Side-chain edits in a nanobody against an N-acetyltransferase domain

The site on this gammaproteobacterial N-acetyltransferase domain-containing protein posed a problem of mixed chemistry. Its helices, strands and loop presented acidic and basic side chains among aromatic and aliphatic ones, so a binder had to cover nonpolar surface without stranding polar groups. All structures and outcomes described here are model predictions, and none comes from experiment.

Target sequence: MHIRAYRDSDLPLLCQIFLRAVRETASRDYTPGQIAAWAQVDETRWRQKLADSIGLVAVVNSQPVGFITAIGTHIDLLFVSPDRARQGIGGALIEALCVQYPAQILTVDASITAKPCFTAHGFKVVAEQRVAARGEWFINYRMEKRVALR

Starting nanobody: EVQLLESGGGLVQAGDSLRLSCAASGRTFSDLTFGWFRQAPGKEREFVAAISWYGDSTYYADSVKGRFTISRDNAKNTVYLQMNSLKPEDTAIYYCAATERLNIFISFGVNRYPYWGQGTQVTVSS

Structure prediction before any mutation:
């Protein structure tokens, strides 16, 4: 496994990783209605958002298997292919992102599913939040980490 | 970078209706999620209603559900709050707020909205 910068050609596969991760992995923590509300992608808007982001892609056997993105100091997306679950890819992506933010505070609004991974990598919960998407209610967690100096 | 201007406040009697408007400028209107918040004298600013950037999904505080309706008009870059069956407890300064879409999730916390109007007073007499 190696981690590299996102490039525009990755976008279709990253969208597939996101949809599968929500539908197959996060579904343990959410109702079918919540999953249906969450598991939707607009490639045009994602391309715009990712163009303004720092994005990192984890690659195994020349195939993208996970990704993390940040807008400024806020982590926006973290998803790992269900086919590569529980192999430390999420944590490796978090650590690789942290390297690019020395002496800064990173924030994230972590799902129930993602919270343990962020906790294991030094993020602390600062608030439990009730949020909504497409008519469904969710709980997520605002988490923060002060990244060490290089 | 986003400018918000509320209007439509005033003095009304219990049971009356009032419609607030929030004109938005400075950024693409369709990229913004909007909220209405209110602050009664001596109290913290509290969530009233929100409308998502991605459609007509609307959310309400329990205290206003069934009485208030949030809507948006993308052609006029304006968000509305229709307030029916007003009560003295609805007396407050009403603020329009906006946040950029960073994800699909709508927040109800004041700290999640970087852009605010200056507010419009609504006073409901008994």
């Amino acid at each position: 496994m190696h981690i590299r910068a996102y490039r525009d050609s990755d976008l279709p596969l990253l969208c597939q990783i996101f949809l599968r991760a929500v539908r197959e992995t996060a579904s343990r923590d959410y109702t079918p209605g919540q999953i249906a509300a969450w598991a939707q992608v607009d490639e045009t808007r994602w391309r715009q958002k990712l163009a303004d982001s720092i994005g990192l892609v984890a690659v195994v056997n020349s195939q993208p298997v996970g990704f993390i993105t940040a807008i400024g100091t806020h982590i926006d997306l973290l998803f790992v292919s269900p086919d590569r679950a529980r192999q430390g890819i999420g944590g490796a992506l978090i650590e690789a992102l942290c390297v690019q933010y020395p002496a800064q505070i990173l924030t994230v609004d972590a799902s129930i599913t993602a919270k343990p991974c962020f906790t294991a990598h030094g993020f602390k919960v600062v608030a439990e939040q009730r949020v909504a998407a497409r008519g469904e209610w969710f709980i997520n967690y605002r988490m923060e980490k002060r990244v060490a100096l290089r | 970078e986003v400018q918000l201007l509320e209007s439509g406040g005033g003095l009304v009697q219990a049971g009356d209706s009032l419609r607030l408007s929030c004109a938005a400028s400075g950024r693409t209107f369709s990229d913004l999620t909007f909220g209405w918040f209110r602050q009664a004298p001596g109290k913290e600013r509290e969530f009233v209603a929100a409308i998502s950037w991605y459609g007509d999904s609307t959310y309400y505080a329990d205290s206003v559900k069934g009485r208030f309706t949030i809507s948006r008009d993308n052609a006029k870059n304006t968000v509305y709050l229709q307030m029916n069956s007003l009560k003295p407890e609805d007396t407050a300064i009403y603020y329009c707020a906006a946040t950029e879409r960073l994800n699909i999730f709508i927040s109800f916390g004041v700290n999640r909205y970087p852009y605010w109007g200056q507010g419009t007073q609504v006073t409901v007499s008994s």

Numbering runs sequentially along each chain, without an antibody scheme. Initially, the binder's CDR1 and CDR2 met the target around R45 and R134, while CDR3 lay against target W38 and the strand containing A132. Each step edited the parent, meaning the best design up to that point.

1. When F105E and I106Y were applied to the binder, predicted binding fell sharply. In the parent's CDR3, F105 had packed against target W38, V131, A133 and F138, and I106 had formed a backbone-to-backbone hydrogen bond with target A132. The variant could not be placed reliably. A carboxylate plausibly suited that nonpolar patch poorly, although the edits could not be separated.

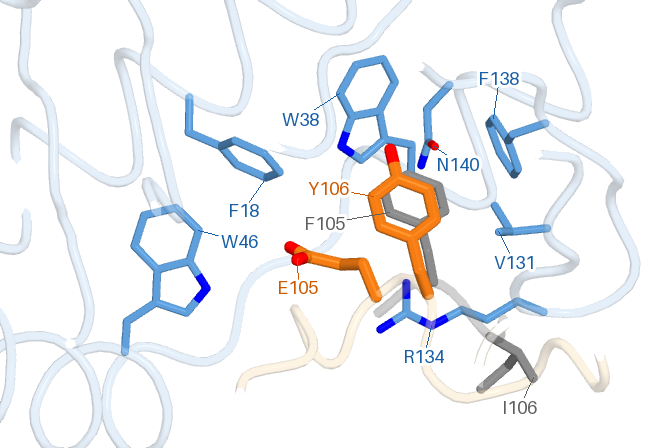
F105E and I106Y near target W38, V131 and F138, with old side chains gray, new ones orange and target residues blue. Each close-up shows one of several predicted models, with close polar atoms joined by dashes; the text follows the consensus of the predictions, so the two can differ.

2. As for Y54W and S57Y in CDR2, modelled binding suffered greatly. Binder Y54 had rested on target R134 and hydrogen-bonded to its backbone, while S57 only grazed target R134 and G135. No dependable complex emerged. Two larger rings may have crowded this loop, but neither was tested alone.

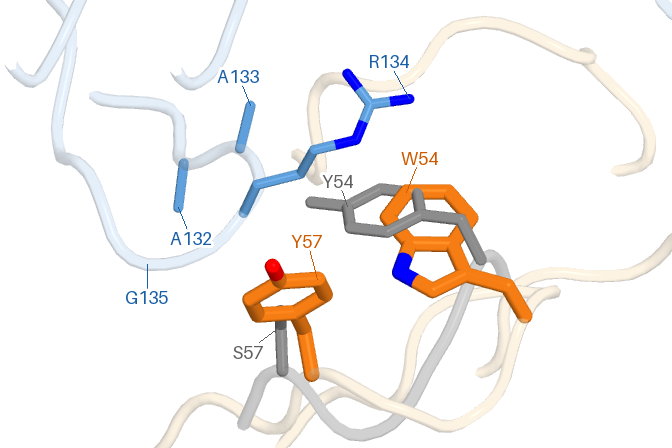
Y54W and S57Y beside target A132, A133, R134 and G135.

3. The binder carrying F105H was predicted to fall far short of the parent. Its position on the target became uncertain. Histidine retained a flat ring but was smaller and more polar, so this single edit suggested that the patch around target W38 and F138 needed phenylalanine's broad hydrophobic face.

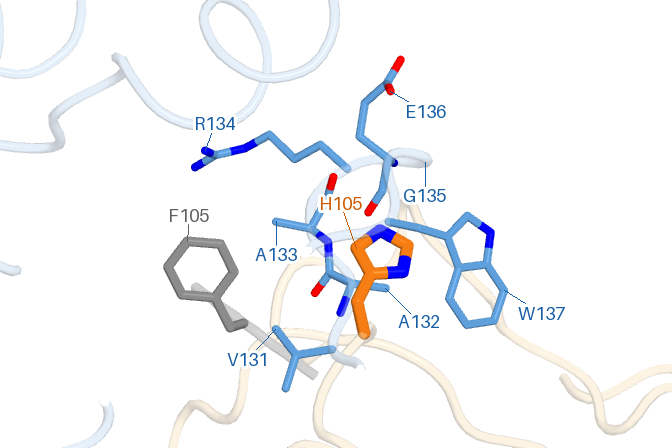
F105H laid onto the parent's pose, with target residues V131 through W137.

4. The I104Q and F105G variant was dropped, with much weaker computed binding. Binder I104 had covered target W38, A133 and R134, adjoining the surface under F105. No credible pose remained. Making one side chain polar and removing the other probably stripped away much of the loop's hydrophobic contact.

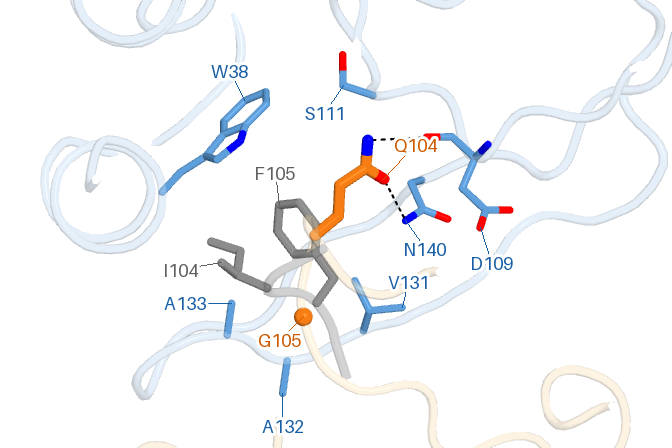
I104Q and F105G near target W38, V131, A132 and A133.

5. With S57D and I104P applied, predicted binding rose, and this design became the parent. Where serine had hardly made contact, binder D57 lay against target R134 and hydrogen-bonded to its backbone. P104 kept the packing on target W38 and A133, gave up R134, and may have stiffened CDR3. Binder R101 also gained packing and a hydrogen bond with target H74, and a salt bridge to target D109. Neither edit could be credited alone.

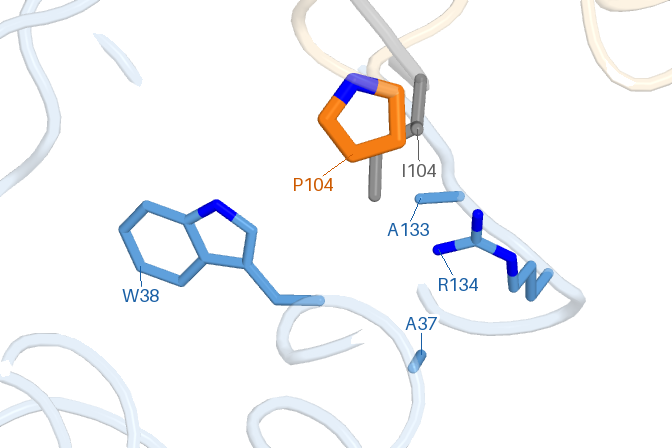
I104P beside target A37, W38, A133 and R134.

6. In the case of P104V and F108Y, modelled binding deteriorated severely. Binder P104 had sat on target W38 and A133, and F108 on target V131, A132 and W137. The variant lacked a trustworthy pose. Isoleucine had been tolerated at 104, so proline was not obligatory; the added hydroxyl at 108 might have been unwelcome, but the cause was unresolved.

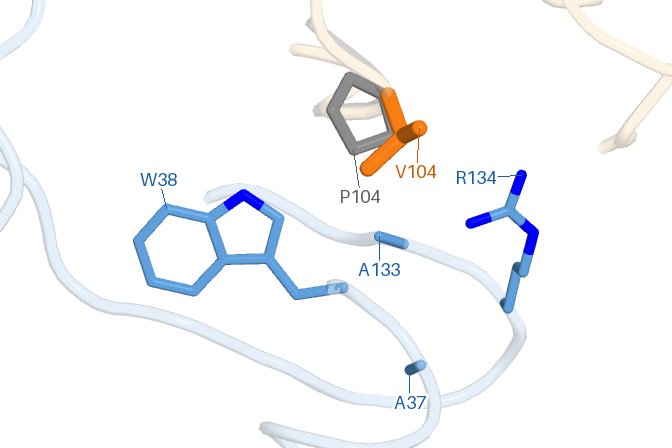
P104V beside target A37, W38, A133 and R134.

7. The binder bearing T99R and L102M outperformed the parent in predicted binding and replaced it. Binder T99 had made no stable contact, whereas R99 formed a salt bridge with target D109, which binder R101 relinquished. M102 preserved leucine's packing on target W46, K49, L50 and L77 and its backbone hydrogen bond to target D76. Binder R112 gained packing on target R142. The improvement came despite like charges approaching: binder R99 near target R142, and binder E100 near target D52. The new ion pair was a plausible contributor, though not isolated.

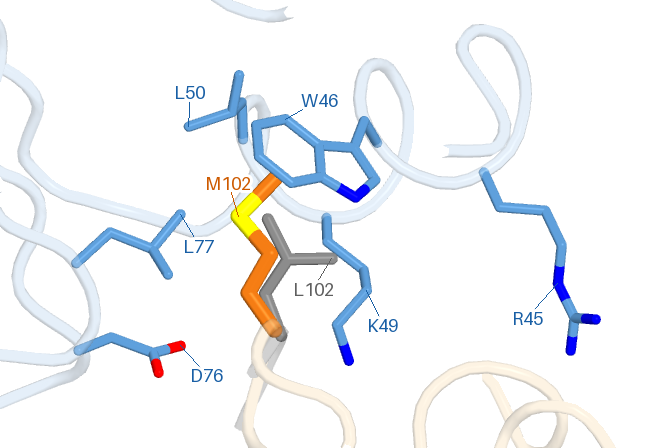
L102M among target W46, K49, L50, D76 and L77.

8. The D57L and F105L variant was rejected, being predicted to bind far worse. Its placement was unreliable. Leucine at 57 could not offer a side-chain hydrogen bond to the backbone of target R134, and at 105 it supplied no ring for target W38 and F138. Either loss could have mattered.

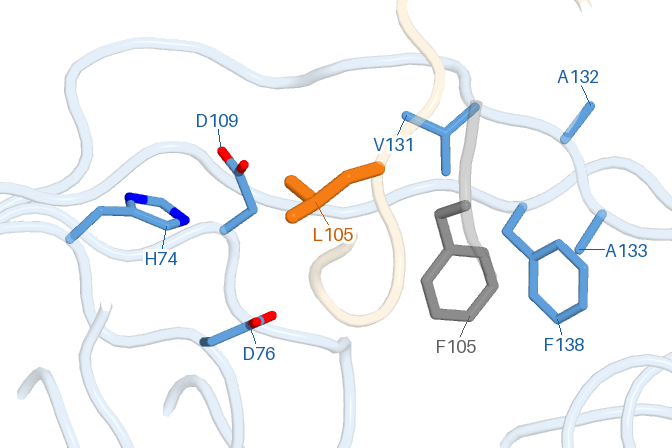
F105L laid onto the parent's pose, near target V131, A132, A133 and F138.

9. When N103H was introduced, computed binding dropped steeply. Binder N103, in CDR3, had hydrogen-bonded to target D76; histidine instead packed on target F18 and W46. The new aromatic contacts apparently failed to compensate for a well-placed polar one.

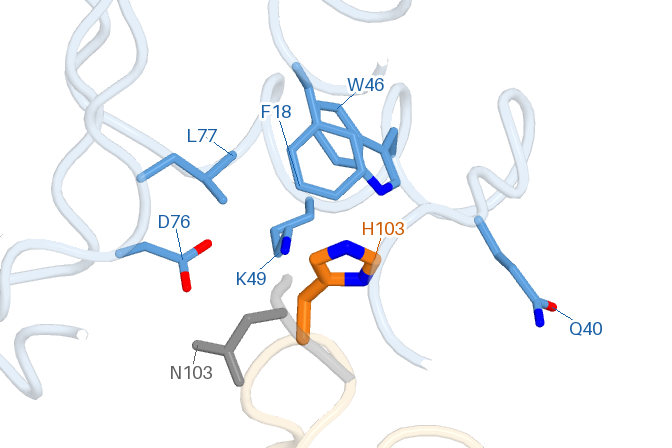
N103H near target F18, W46, D76 and L77.

10. As for S30Y together with N103H, predicted binding suffered heavily. Binder S30, in CDR1, had made a backbone hydrogen bond to target R45, and N103 had engaged target D76. No convincing pose was obtained. Since N103H had already been damaging alone, the result showed only that tyrosine did not rescue it.

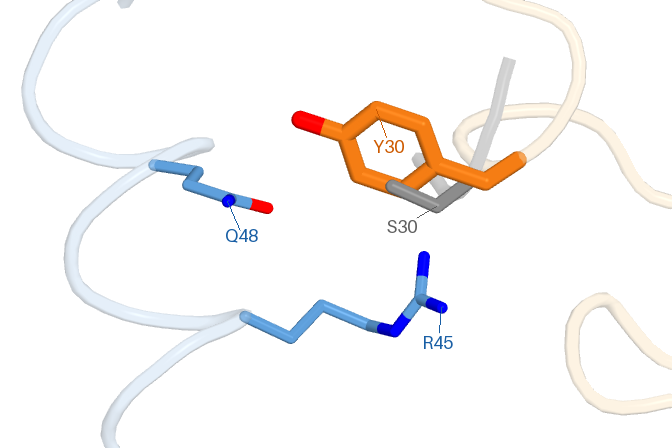
S30Y beside target R45 and Q48.

11. The binder carrying R101L surpassed the parent in modelled binding and was carried forward. Arginine had hydrogen-bonded to target H74 and packed on H74 and D76, but lay close to the positive charge of target R142. Leucine lost that hydrogen bond, kept the packing and a backbone hydrogen bond to target K49, and reached target I71. Binder D31 also regained a salt bridge with target R45. With binder R99 already paired to target D109, a neutral side chain probably relieved repulsion while extending nonpolar contact.

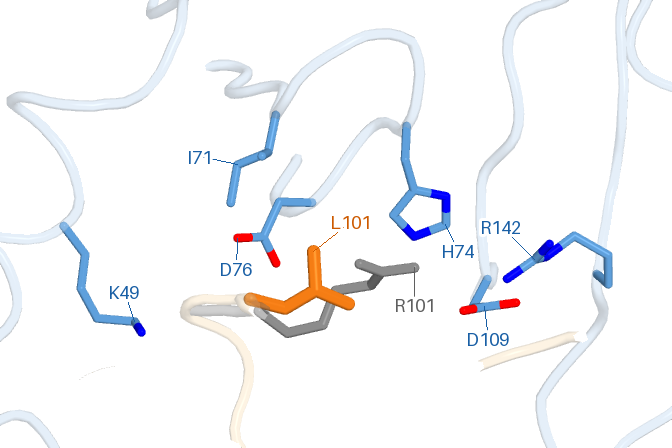
R101L near target K49, I71, H74, D76 and R142.

12. The R112E variant brought neither gain nor loss in predicted binding, and the parent was retained. Binder R112, in CDR3, had hydrogen-bonded to target Q129 and packed on Q129 and R142, despite sharing the latter's charge. Glutamate kept the packing and formed a salt bridge with R142, but lost the hydrogen bond and approached the acidic target D109. These effects appeared to cancel.

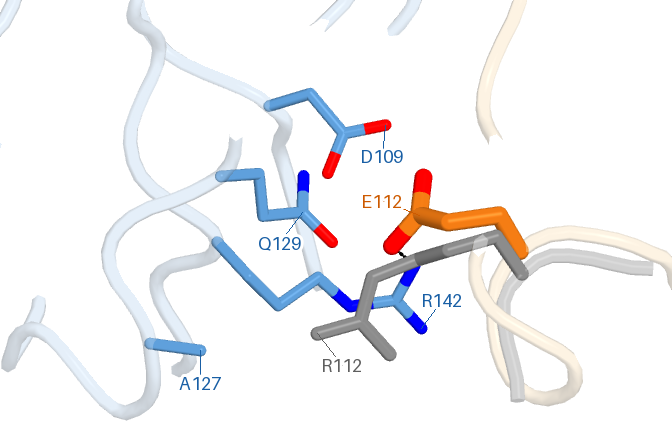
R112E among target D109, A127, Q129 and R142.

13. Once N103F and S107L were applied, expected binding declined drastically. Binder N103 had bonded to target D76 through both backbone and side chain, while S107 only brushed target V131. The variant found no secure placement. Phenylalanine could not reproduce the side-chain hydrogen bond, a likely cost, though leucine's share was unknown.

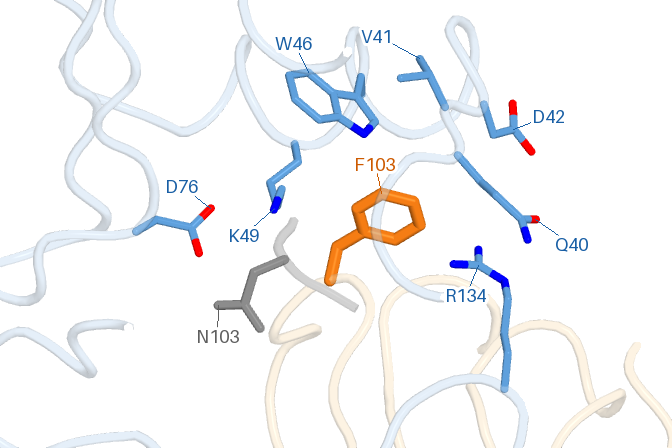
N103F near target Q40, W46, K49 and D76.

14. In the case of S30H and N103G, predicted binding weakened. Binder H30 hydrogen-bonded to target Q48 in place of serine's backbone bond to target R45, and the salt bridge from binder D31 to R45 disappeared. G103 made only marginal contact with target D76. Polar contacts were thus lost in two regions, and either could have explained the decline.

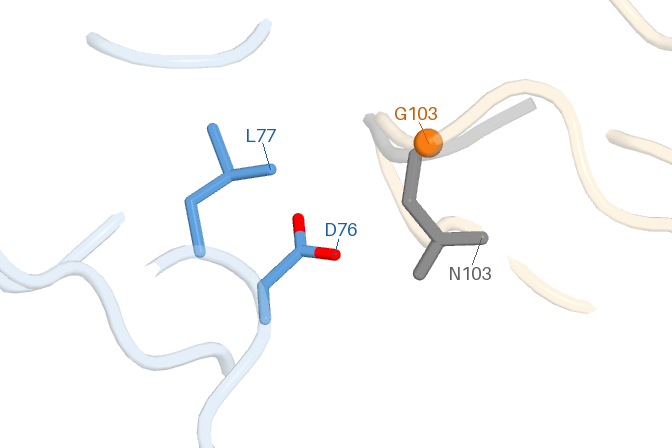
N103G beside target D76 and L77.

15. The binder bearing W53Y and N103R underperformed the parent in computed binding. Binder Y53 still packed on target R45 but lost tryptophan's backbone hydrogen bond to it and its packing on target K49. R103 left target D76, despite their opposite charges, to pack on target L77 and bond to the backbone of target D109. Nearby, binder E100 gained a salt bridge to K49, while backbone hydrogen bonds shifted from binder S30 to D31 on R45, and from K49 to R45 for binder L101. The rearranged contacts seemingly did not repay those lost.

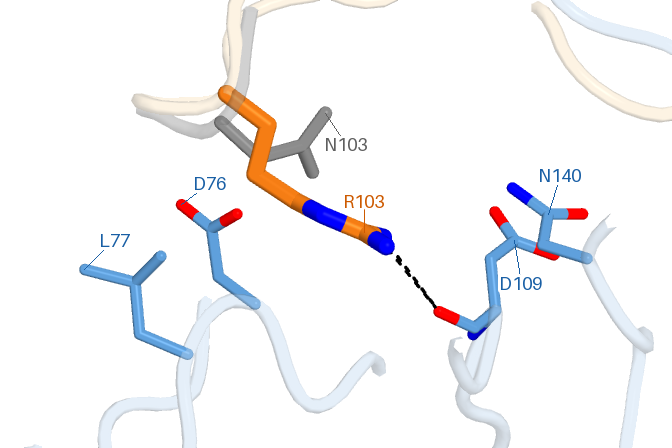
N103R near target D76, L77, D109 and N140.

The best design was that of step 11, carrying S57D, T99R, R101L, L102M and I104P. It was predicted to bind far better than the starting nanobody, with a confidently modelled interface.

Final nanobody: EVQLLESGGGLVQAGDSLRLSCAASGRTFSDLTFGWFRQAPGKEREFVAAISWYGDDTYYADSVKGRFTISRDNAKNTVYLQMNSLKPEDTAIYYCAARELMNPFISFGVNRYPYWGQGTQVTVSS

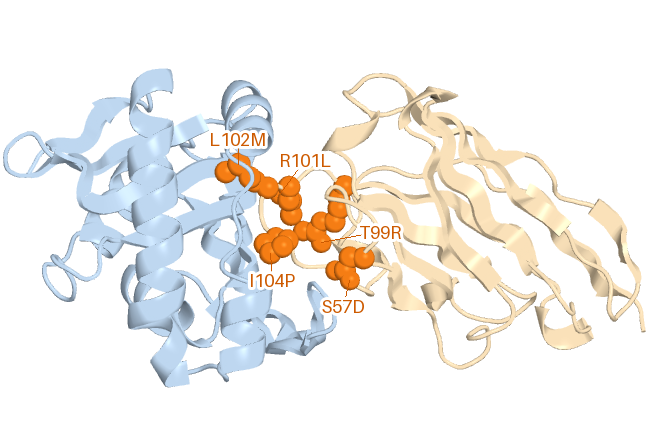
The final complex, with the target pale blue, the binder pale orange and side chains differing from the start as orange spheres.

The predictions favored an interface carried mainly by CDR3. Its clearest preferences, each supported by a single edit, were phenylalanine at binder position 105 against target W38, V131, A133 and F138; asparagine at 103, hydrogen-bonded to target D76; and leucine over arginine at 101, beside target I71 and H74. The best design also placed arginine at 99 opposite target D109, methionine at 102 against target W46 and L50, proline at 104 on target W38, and aspartate at 57 on target R134, although these arrived in pairs. Binder S30, D31 and W53 held target R45, Y54 and Y59 covered the R134 loop, and I106 and F108 lay along the A132 strand. Position 112, between target charges of opposite sign, accepted either arginine or glutamate. The predictions disfavored smaller or polar residues at 105, every replacement tried at 103, and joint enlargement of 54 and 57.